User: The target is an H15 domain-containing protein from Methanomassiliicoccales: MTLGPTAFILEFVRTHSGVTSRQICDAYSEHLGHRCNHASMTTRLKMLSMQQRIVRGGMPGRYIYSGVKE

The starting nanobody is: QVQLQESGGGLVQPGGSLRLSCAASGSISRMIFMGWYRQTPGNQRELVATILGSGSKLYADSLKGRFTISRENAENTVYLQMNSLKPEDTAIYYCKYVQFSSGGKLETYWGQGTQVTVSS

Predicted starting complex, target first:
């Protein structure tokens, strides 16, 4: 039915730098047309940053995410 | 406040085509995406297609290849080209506009909907 959250996250942070997990989750929820699970989103963002597919900055409790530079 | 103007709906025979358009105006800010959703009576609105600010296009899997979303010259007008229409595509089609406000919160705007009816 729809693309998985990873594809959306990568495209979203490419054009919207310095976004929080809540902002990403809210944007993805609007795309889907229903609420996504914020905890699941946070877990996925952590994994993507560990894989160096997105950049995590800021501090615990207030992490921000951006796209990787080419 | 953002206003959405939809057009292009109507009655068409199976196998036919329609082109929907949606123009956003008003207090335009940082667009996240525009998109099309559709609804049949008794059901929730379902995703058809979205186009992100980057130009990336996302489609519902069952509709890919028959419907194409596009954006006019980096403006806030999007189109949905609907080809090879089937009776199952009969629905009210809604345009959606989502942007960041100056405070970083999401703002969601919907059009009033345009009816598409596919029947012989």
């Amino acid at each position: 039915m729809t693309l998985g959250p990873t594809a959306f996250i990568l495209e979203f942070v490419r054009t919207h730098s310095g976004v929080t997990s809540r902002q990403i989750c809210d944007a993805y929820s609007e795309h889907l047309g229903h609420r996504c699970n914020h905890a699941s989103m946070t877990t996925r963002l952590k994994m993507l940053s560990m894989q160096q597919r997105i950049v995590r900055g800021g501090m615990p409790g207030r992490y921000i995410y951006s796209g990787v530079k080419e | 406040q953002v206003q959405l103007q939809e057009s292009g709906g109507g009655l068409v025979q199976p196998g036919g085509s329609l082109r929907l358009s949606c123009a956003a105006s008003g207090s335009i800010s940082r667009m996240i995406f525009m998109g099309w959703y559709r609804q049949t009576p008794g059901n929730q609105r379902e995703l058809v297609a979205t186009i992100l600010g980057s130009g990336s296009k996302l489609y519902a899997d069952s509709l890919k290849g028959r419907f194409t979303i596009s954006r006019e010259n980096a403006e806030n007008t999007v189109y949905l080209q609907m080809n090879s229409l089937k009776p199952e595509d009969t629905a009210i089609y809604y345009c959606k506009y989502v942007q960041f406000s100056s405070g970083g919160k999401l703002e969601t705007y919907w059009g009033q909907g345009t009816q598409v009816t596919v029947s012989s």

Where do they meet?

Reply: The site is mostly helical and includes the target's aromatic F8, F12 and H31 and its acidic E11, D26 and E30. The nanobody covers it with all three CDRs and part of its framework. Residues are numbered sequentially along each chain, without an antibody scheme. Every structure and effect on binding here is computed rather than measured.

User: What happens with L58G and L106P in the binder?

Reply: L58 in CDR2 rests against the target's L3 and H31, and L106 in CDR3 against its D26 and A27. The design comes out behind in the prediction, so the starting sequence remains the baseline. No reliable pose emerges. Both substitutions may cost hydrophobic packing, but their effects cannot be separated.

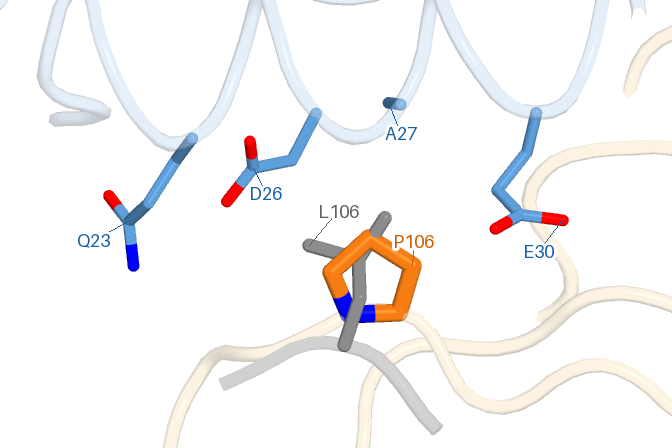
L106P is shown with the old side chain in gray, the new one in orange, and target residues Q23, D26, A27 and E30 in blue. In every panel, a dashed line is a polar contact in that particular model; the text goes by what most predictions agree on, which may be fewer bonds.

User: And L58T with L106Y?

Reply: These replace the same leucines, on target L3 and H31 and on target D26 and A27. Predicted affinity is far lower. The binder's placement is uncertain, leaving open whether the smaller threonine, the larger tyrosine or both are responsible.

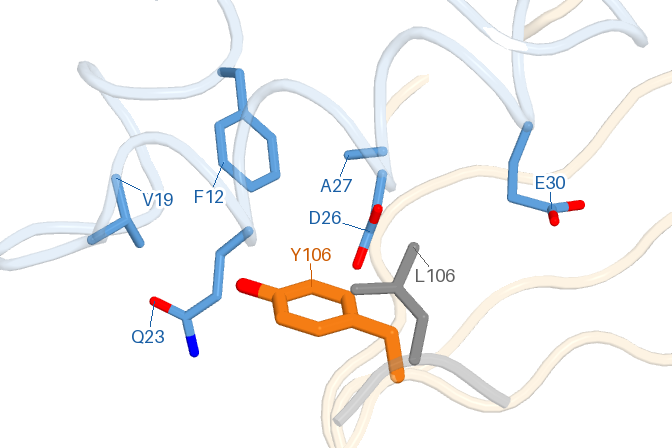
L106Y is overlaid on the baseline pose near target residues F12, Q23, D26 and A27.

User: What does K96L do?

Reply: K96 in CDR3 forms a salt bridge with target E30 and a hydrogen bond to its backbone. The substitution is predicted to weaken binding greatly. There is no dependable pose, but leucine's side chain can make neither interaction, which suggests that the lysine's charged tip matters.

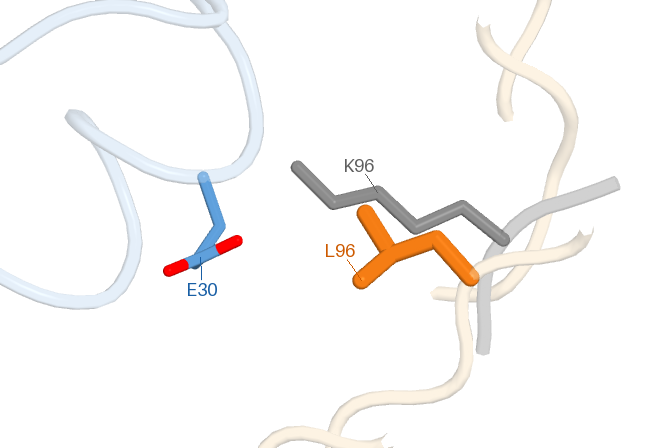
K96L is shown beside target residue E30.

User: What about L106K?

Reply: The leucine lies against target D26 and A27. With lysine, the predicted effect is strongly negative, and the binding geometry is unresolved. A nearby aspartate does not guarantee a useful salt bridge; this spot may depend more on compact, nonpolar packing.

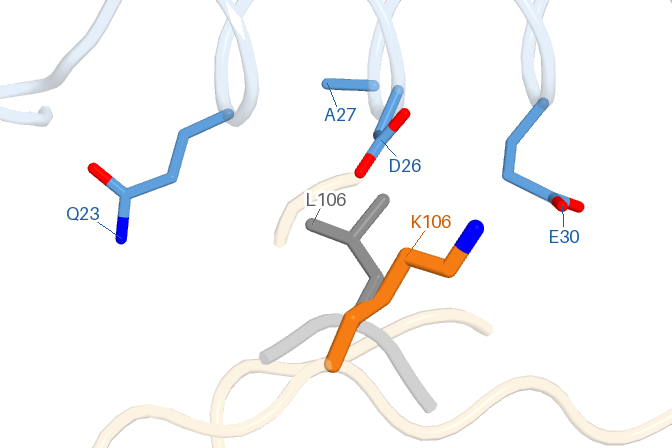
L106K is overlaid on the baseline pose beside target residues Q23, D26, A27 and E30.

User: How does L52F fare?

Reply: L52 in CDR2 touches target F8 and E11. Phenylalanine is predicted to strengthen binding, and this design becomes the baseline. F52 keeps those partners and reaches target F12, while binder F33 gains contact with target F8, and binder L47 with target H31. The larger ring probably fits the target's aromatic patch more fully.

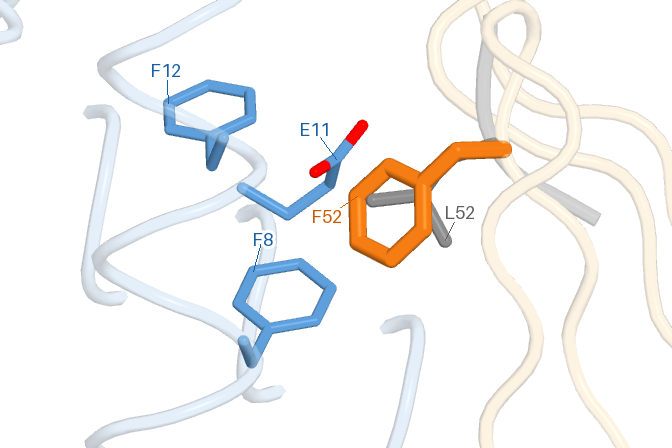
L52F is shown with target residues F8, E11 and F12.

User: What if L106P is made alone on that baseline?

Reply: It replaces the leucine covering target D26 and A27, and predicted affinity falls sharply. No trustworthy pose results. Proline restricts the backbone and lacks an amide hydrogen, so it may distort CDR3 as well as lose the leucine's packing.

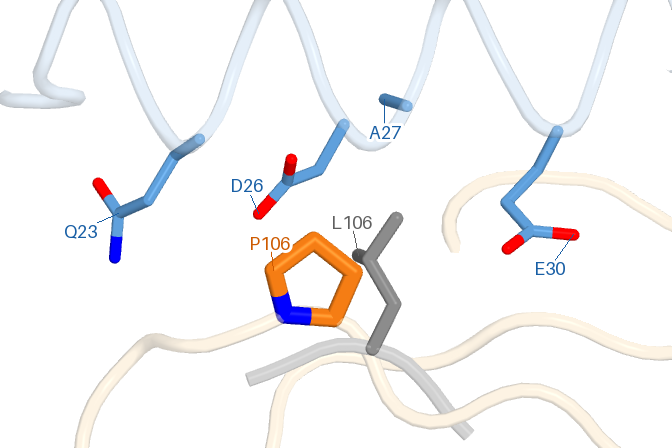
L106P appears beside target residues Q23, D26, A27 and E30.

User: How about R30N together with S56V?

Reply: In the baseline, R30 in CDR1 leans on target H16, while S56 in CDR2 touches target E11 and hydrogen-bonds to it. The design comes out far ahead in the prediction, and both substitutions are carried forward. N30 has no persistent target contact, and V56 rests on E11 without the hydrogen bond. Valine may suit the nonpolar stem of the glutamate, or removing arginine may help; neither substitution can be credited alone.

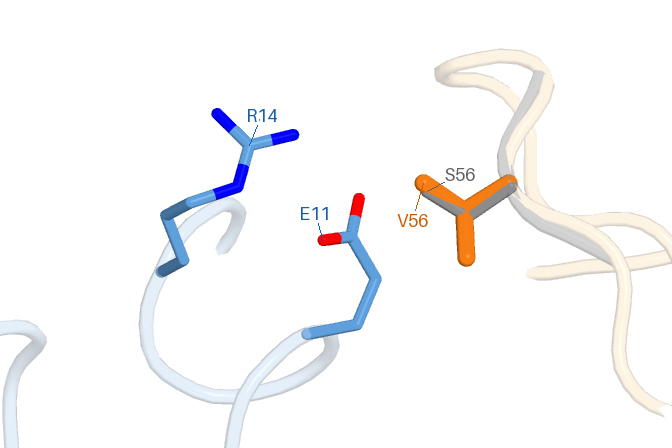
S56V is shown with target residues E11 and R14.

User: What does F100V change?

Reply: F100 in CDR3 lies against target F12 and H16. Valine is predicted to diminish binding. It only grazes H16, and the backbone hydrogen bond from binder G104 to target Q23 disappears, although binder D61 gains one to the backbone of target L3. Valine seems too short to cover the surface that the ring spans.

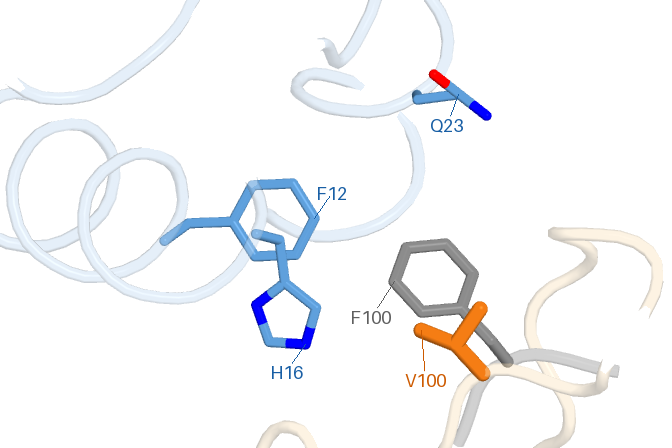
F100V is shown with target residues F12, H16 and Q23.

User: And S54G with T108G?

Reply: S54 in CDR2 hydrogen-bonds to target E11, and T108 in CDR3 both touches and hydrogen-bonds to target E30. The predicted effect is large and negative. G54 merely brushes target E11 and R14, and G108 scarcely reaches E30. Binder F52 and L58 lose contact with target F12 and H31 respectively, though binder L47 and K96 gain packing. Lost hydroxyls and a looser backbone could both contribute.

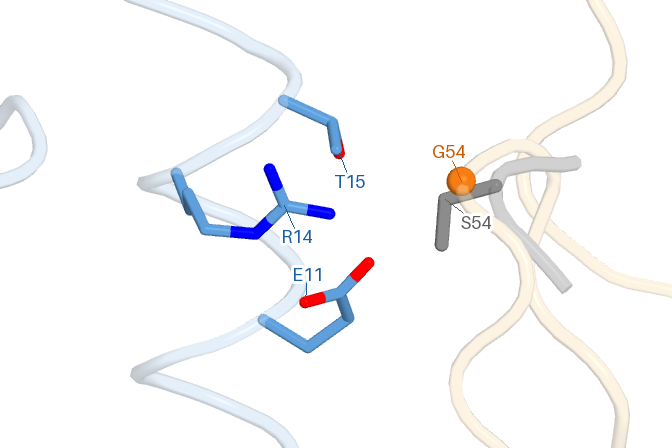
S54G is shown with target residues E11, R14 and T15.

User: What about F33Y and F100Y together?

Reply: F33 in CDR1 sits among target F8, E30 and H31, and F100 meets target F12 and H16. The pair is predicted to weaken binding substantially. Either added hydroxyl might be hard to accommodate, but without a reliable pose the cause stays open.

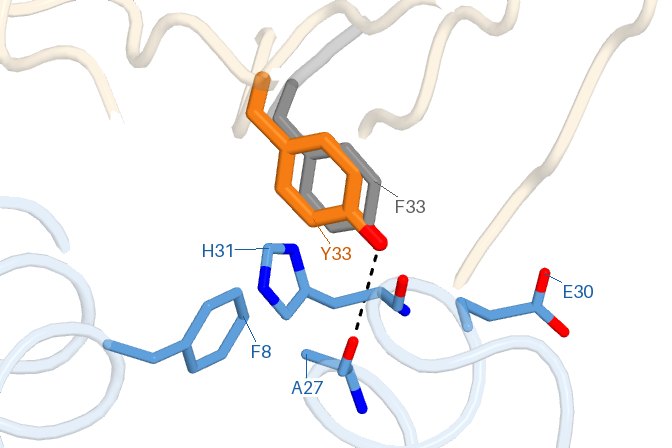
F33Y is shown with target residues F8, A27, E30 and H31.

User: How does S54D compare with the baseline?

Reply: It replaces the serine that hydrogen-bonds to target E11, and it comes out behind in the prediction. D54 forms a salt bridge with target R14 but also puts negative charge close to E11. Repulsion and the lost hydrogen bond probably outweigh the new pairing.

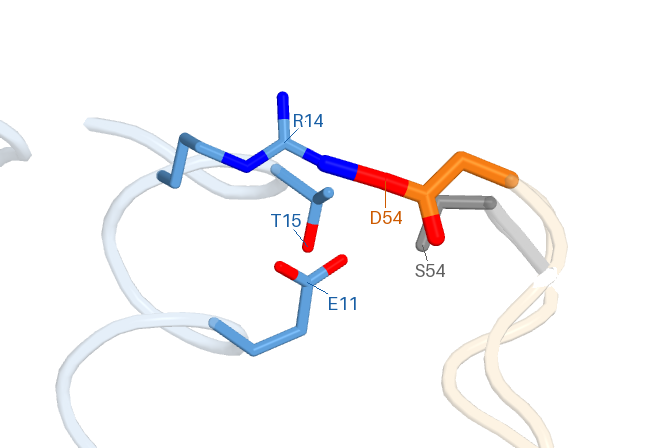
S54D appears beside target residues E11, R14 and T15.

User: What happens with F33S?

Reply: The original ring contacts target F8, E30 and H31. With serine, predicted affinity is much lower. S33 makes no lasting target contact, binder Y37 loses its hydrogen bonds to the backbone of target E30 and H31, and binder I32 leaves target H16. New contacts elsewhere, including a backbone hydrogen bond from binder M31 to H16, apparently cannot compensate. The ring likely helps seat its neighbors as well as filling space.

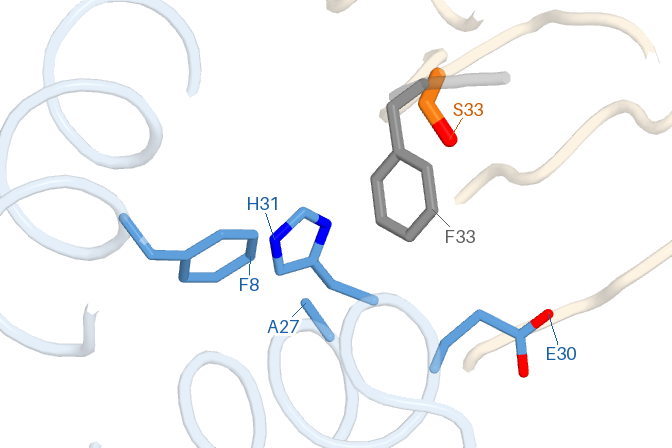
F33S is shown with target residues F8, A27, E30 and H31.

User: And L106Y by itself?

Reply: This again replaces the leucine on target D26 and A27, and the design falls far behind in the prediction. Y106 keeps those contacts, reaches target F12 and hydrogen-bonds to the backbone of target Q23. However, binder G104 loses its bond to Q23, and binder Y37 its packing against target H31. The bulky ring may gain its own contacts by disturbing the surrounding fit.

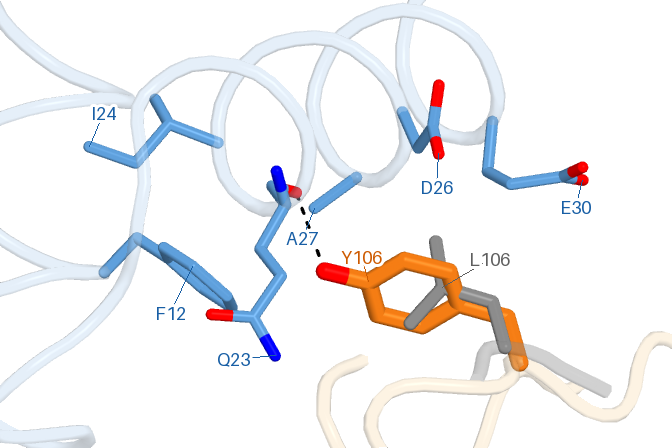
L106Y is shown among target residues F12, Q23, D26 and A27.

User: What does F33Y do alone?

Reply: It adds a hydroxyl to the ring nestled against target F8, E30 and H31. This is predicted to diminish binding greatly, even with binder F100 intact. The complex is too uncertain to read contacts from. Together with the serine result, it suggests that this position needs a large nonpolar side chain with no polar tip.

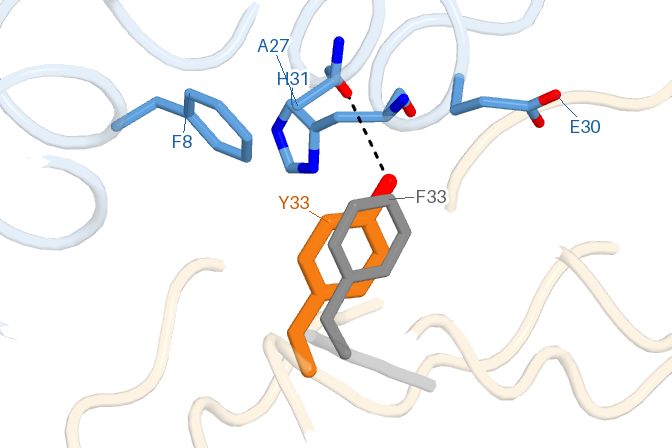
F33Y appears beside target residues F8, A27, E30 and H31.

User: What about F52L with V56Q?

Reply: F52 contacts target F8, E11 and F12, and binder V56 also touches E11. Predicted affinity drops steeply. Q56 still meets E11, but L52 no longer reaches F12, and binder F33 loses target F8, among other shifts. This reverses packing gained with L52F, which plausibly explains part of the drop; glutamine's share is unknown.

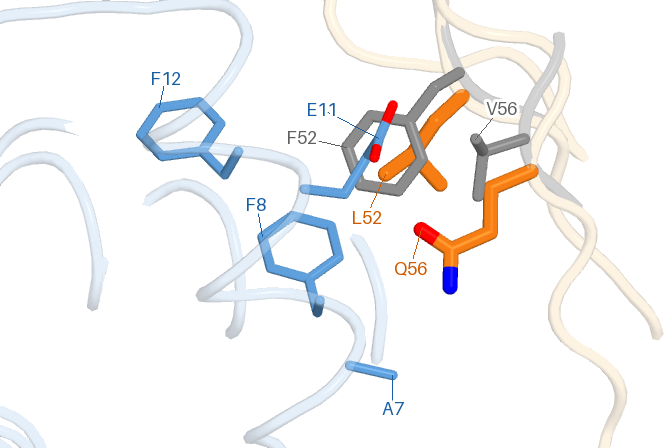
F52L and V56Q are shown with target residues A7, F8, E11 and F12.

User: And F52Y with G104S?

Reply: F52 rests on target F8, E11 and F12, while the backbone of G104 in CDR3 hydrogen-bonds to target Q23. The predicted effect is strongly negative, with no well-defined pose. Tyrosine could bury a hydroxyl in the aromatic patch, or serine could disfavor a loop shape that glycine allows, but neither is tested alone.

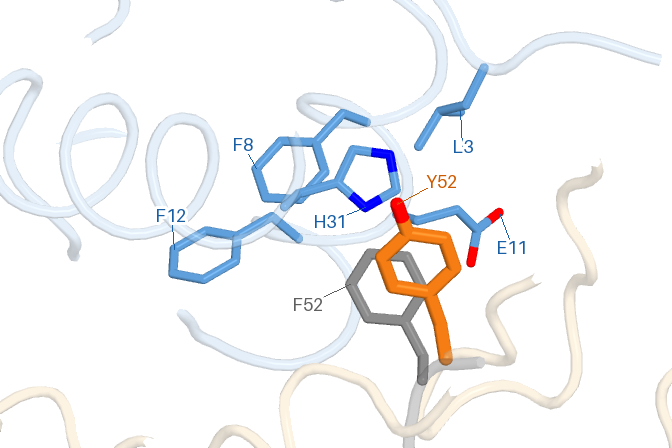
F52Y is shown with target residues L3, F8, E11, F12 and H31.

User: How does S54A fare?

Reply: It removes the hydroxyl that bonds to target E11, and it is predicted to weaken binding. A54 makes only glancing contact with target E11 and R14. Since alanine adds neither aspartate's charge nor glycine's flexibility, this points more directly to the value of the serine's hydrogen bond.

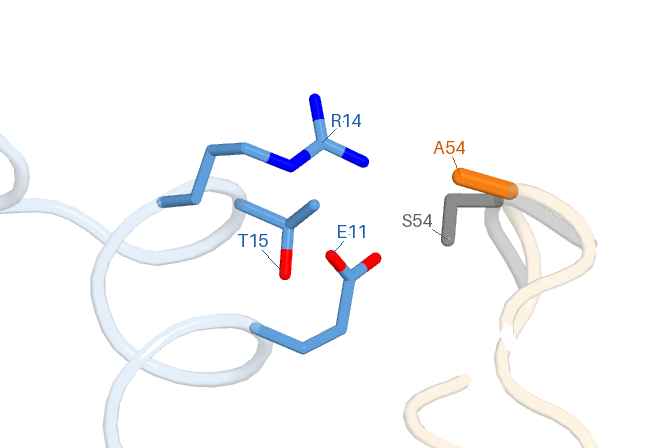
S54A is shown with target residues E11, R14 and T15.

User: What happens with L106D?

Reply: Aspartate takes the place of the leucine against target D26 and A27. Predicted affinity is far lower, and the binder cannot be placed with confidence. Repulsion from target D26 and E30 is plausible, but lysine, proline and tyrosine also fare poorly, so the shared problem is probably the loss of leucine's nonpolar shape.

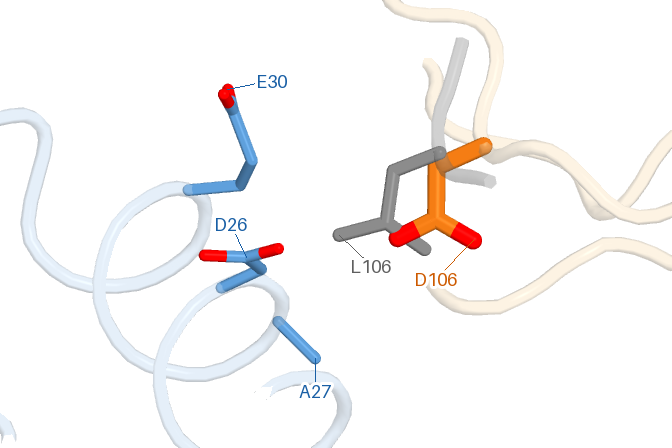
L106D is overlaid on the baseline pose beside target residues D26, A27 and E30.

User: What about I28T with V56F?

Reply: I28 in CDR1 has no stable contact with the target, while V56 touches target E11. The pair is predicted to boost binding and joins the baseline. T28 likewise lacks a steady partner, whereas F56 keeps E11 and extends to target A7. The ring's broader coverage is a plausible reason, although an indirect contribution from I28T cannot be excluded.

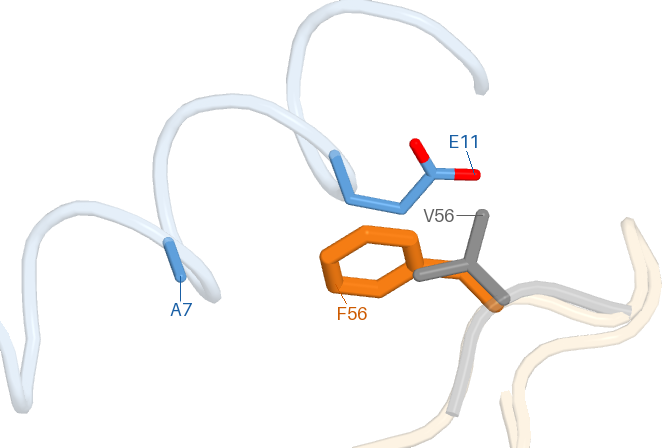
V56F is shown with target residues A7 and E11.

User: Which design is best overall?

Reply: The predictions favor this sequence: QVQLQESGGGLVQPGGSLRLSCAASGSTSNMIFMGWYRQTPGNQRELVATIFGSGFKLYADSLKGRFTISRENAENTVYLQMNSLKPEDTAIYYCKYVQFSSGGKLETYWGQGTQVTVSS

It carries I28T, R30N, L52F and S56F, the last by way of valine. Its predicted affinity is far higher than that of the starting nanobody, and its interface is modelled with confidence.

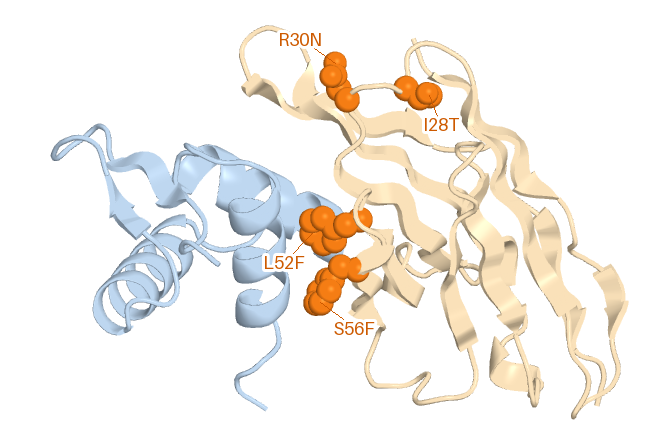
The whole complex is shown with the target in pale blue, the binder in pale orange, and the side chains that differ from the start as orange spheres.

User: What does this target want from a binder?

Reply: The predictions favor phenylalanines at binder positions 33, 52 and 100, covering the target's F8, F12, H16 and H31, and leucine at 106 against its D26 and A27. A hydrophobic residue at binder position 56 also appears welcome, though it is only ever changed alongside another position.

Around that packing, they favor well-placed polar partners: binder K96 and T108 for target E30, binder S54 for target E11, the backbone of binder G104 for target Q23, and framework Y37 for the target backbone at E30 and H31. Of these, only K96 and S54 are supported by single substitutions.

They disfavor shrinking the rings at binder positions 33, 52 and 100, adding a hydroxyl at 33, and trading K96 for leucine or S54 for alanine or aspartate. At 106, they argue against charge, proline and tyrosine, even when the newcomer gains contacts of its own.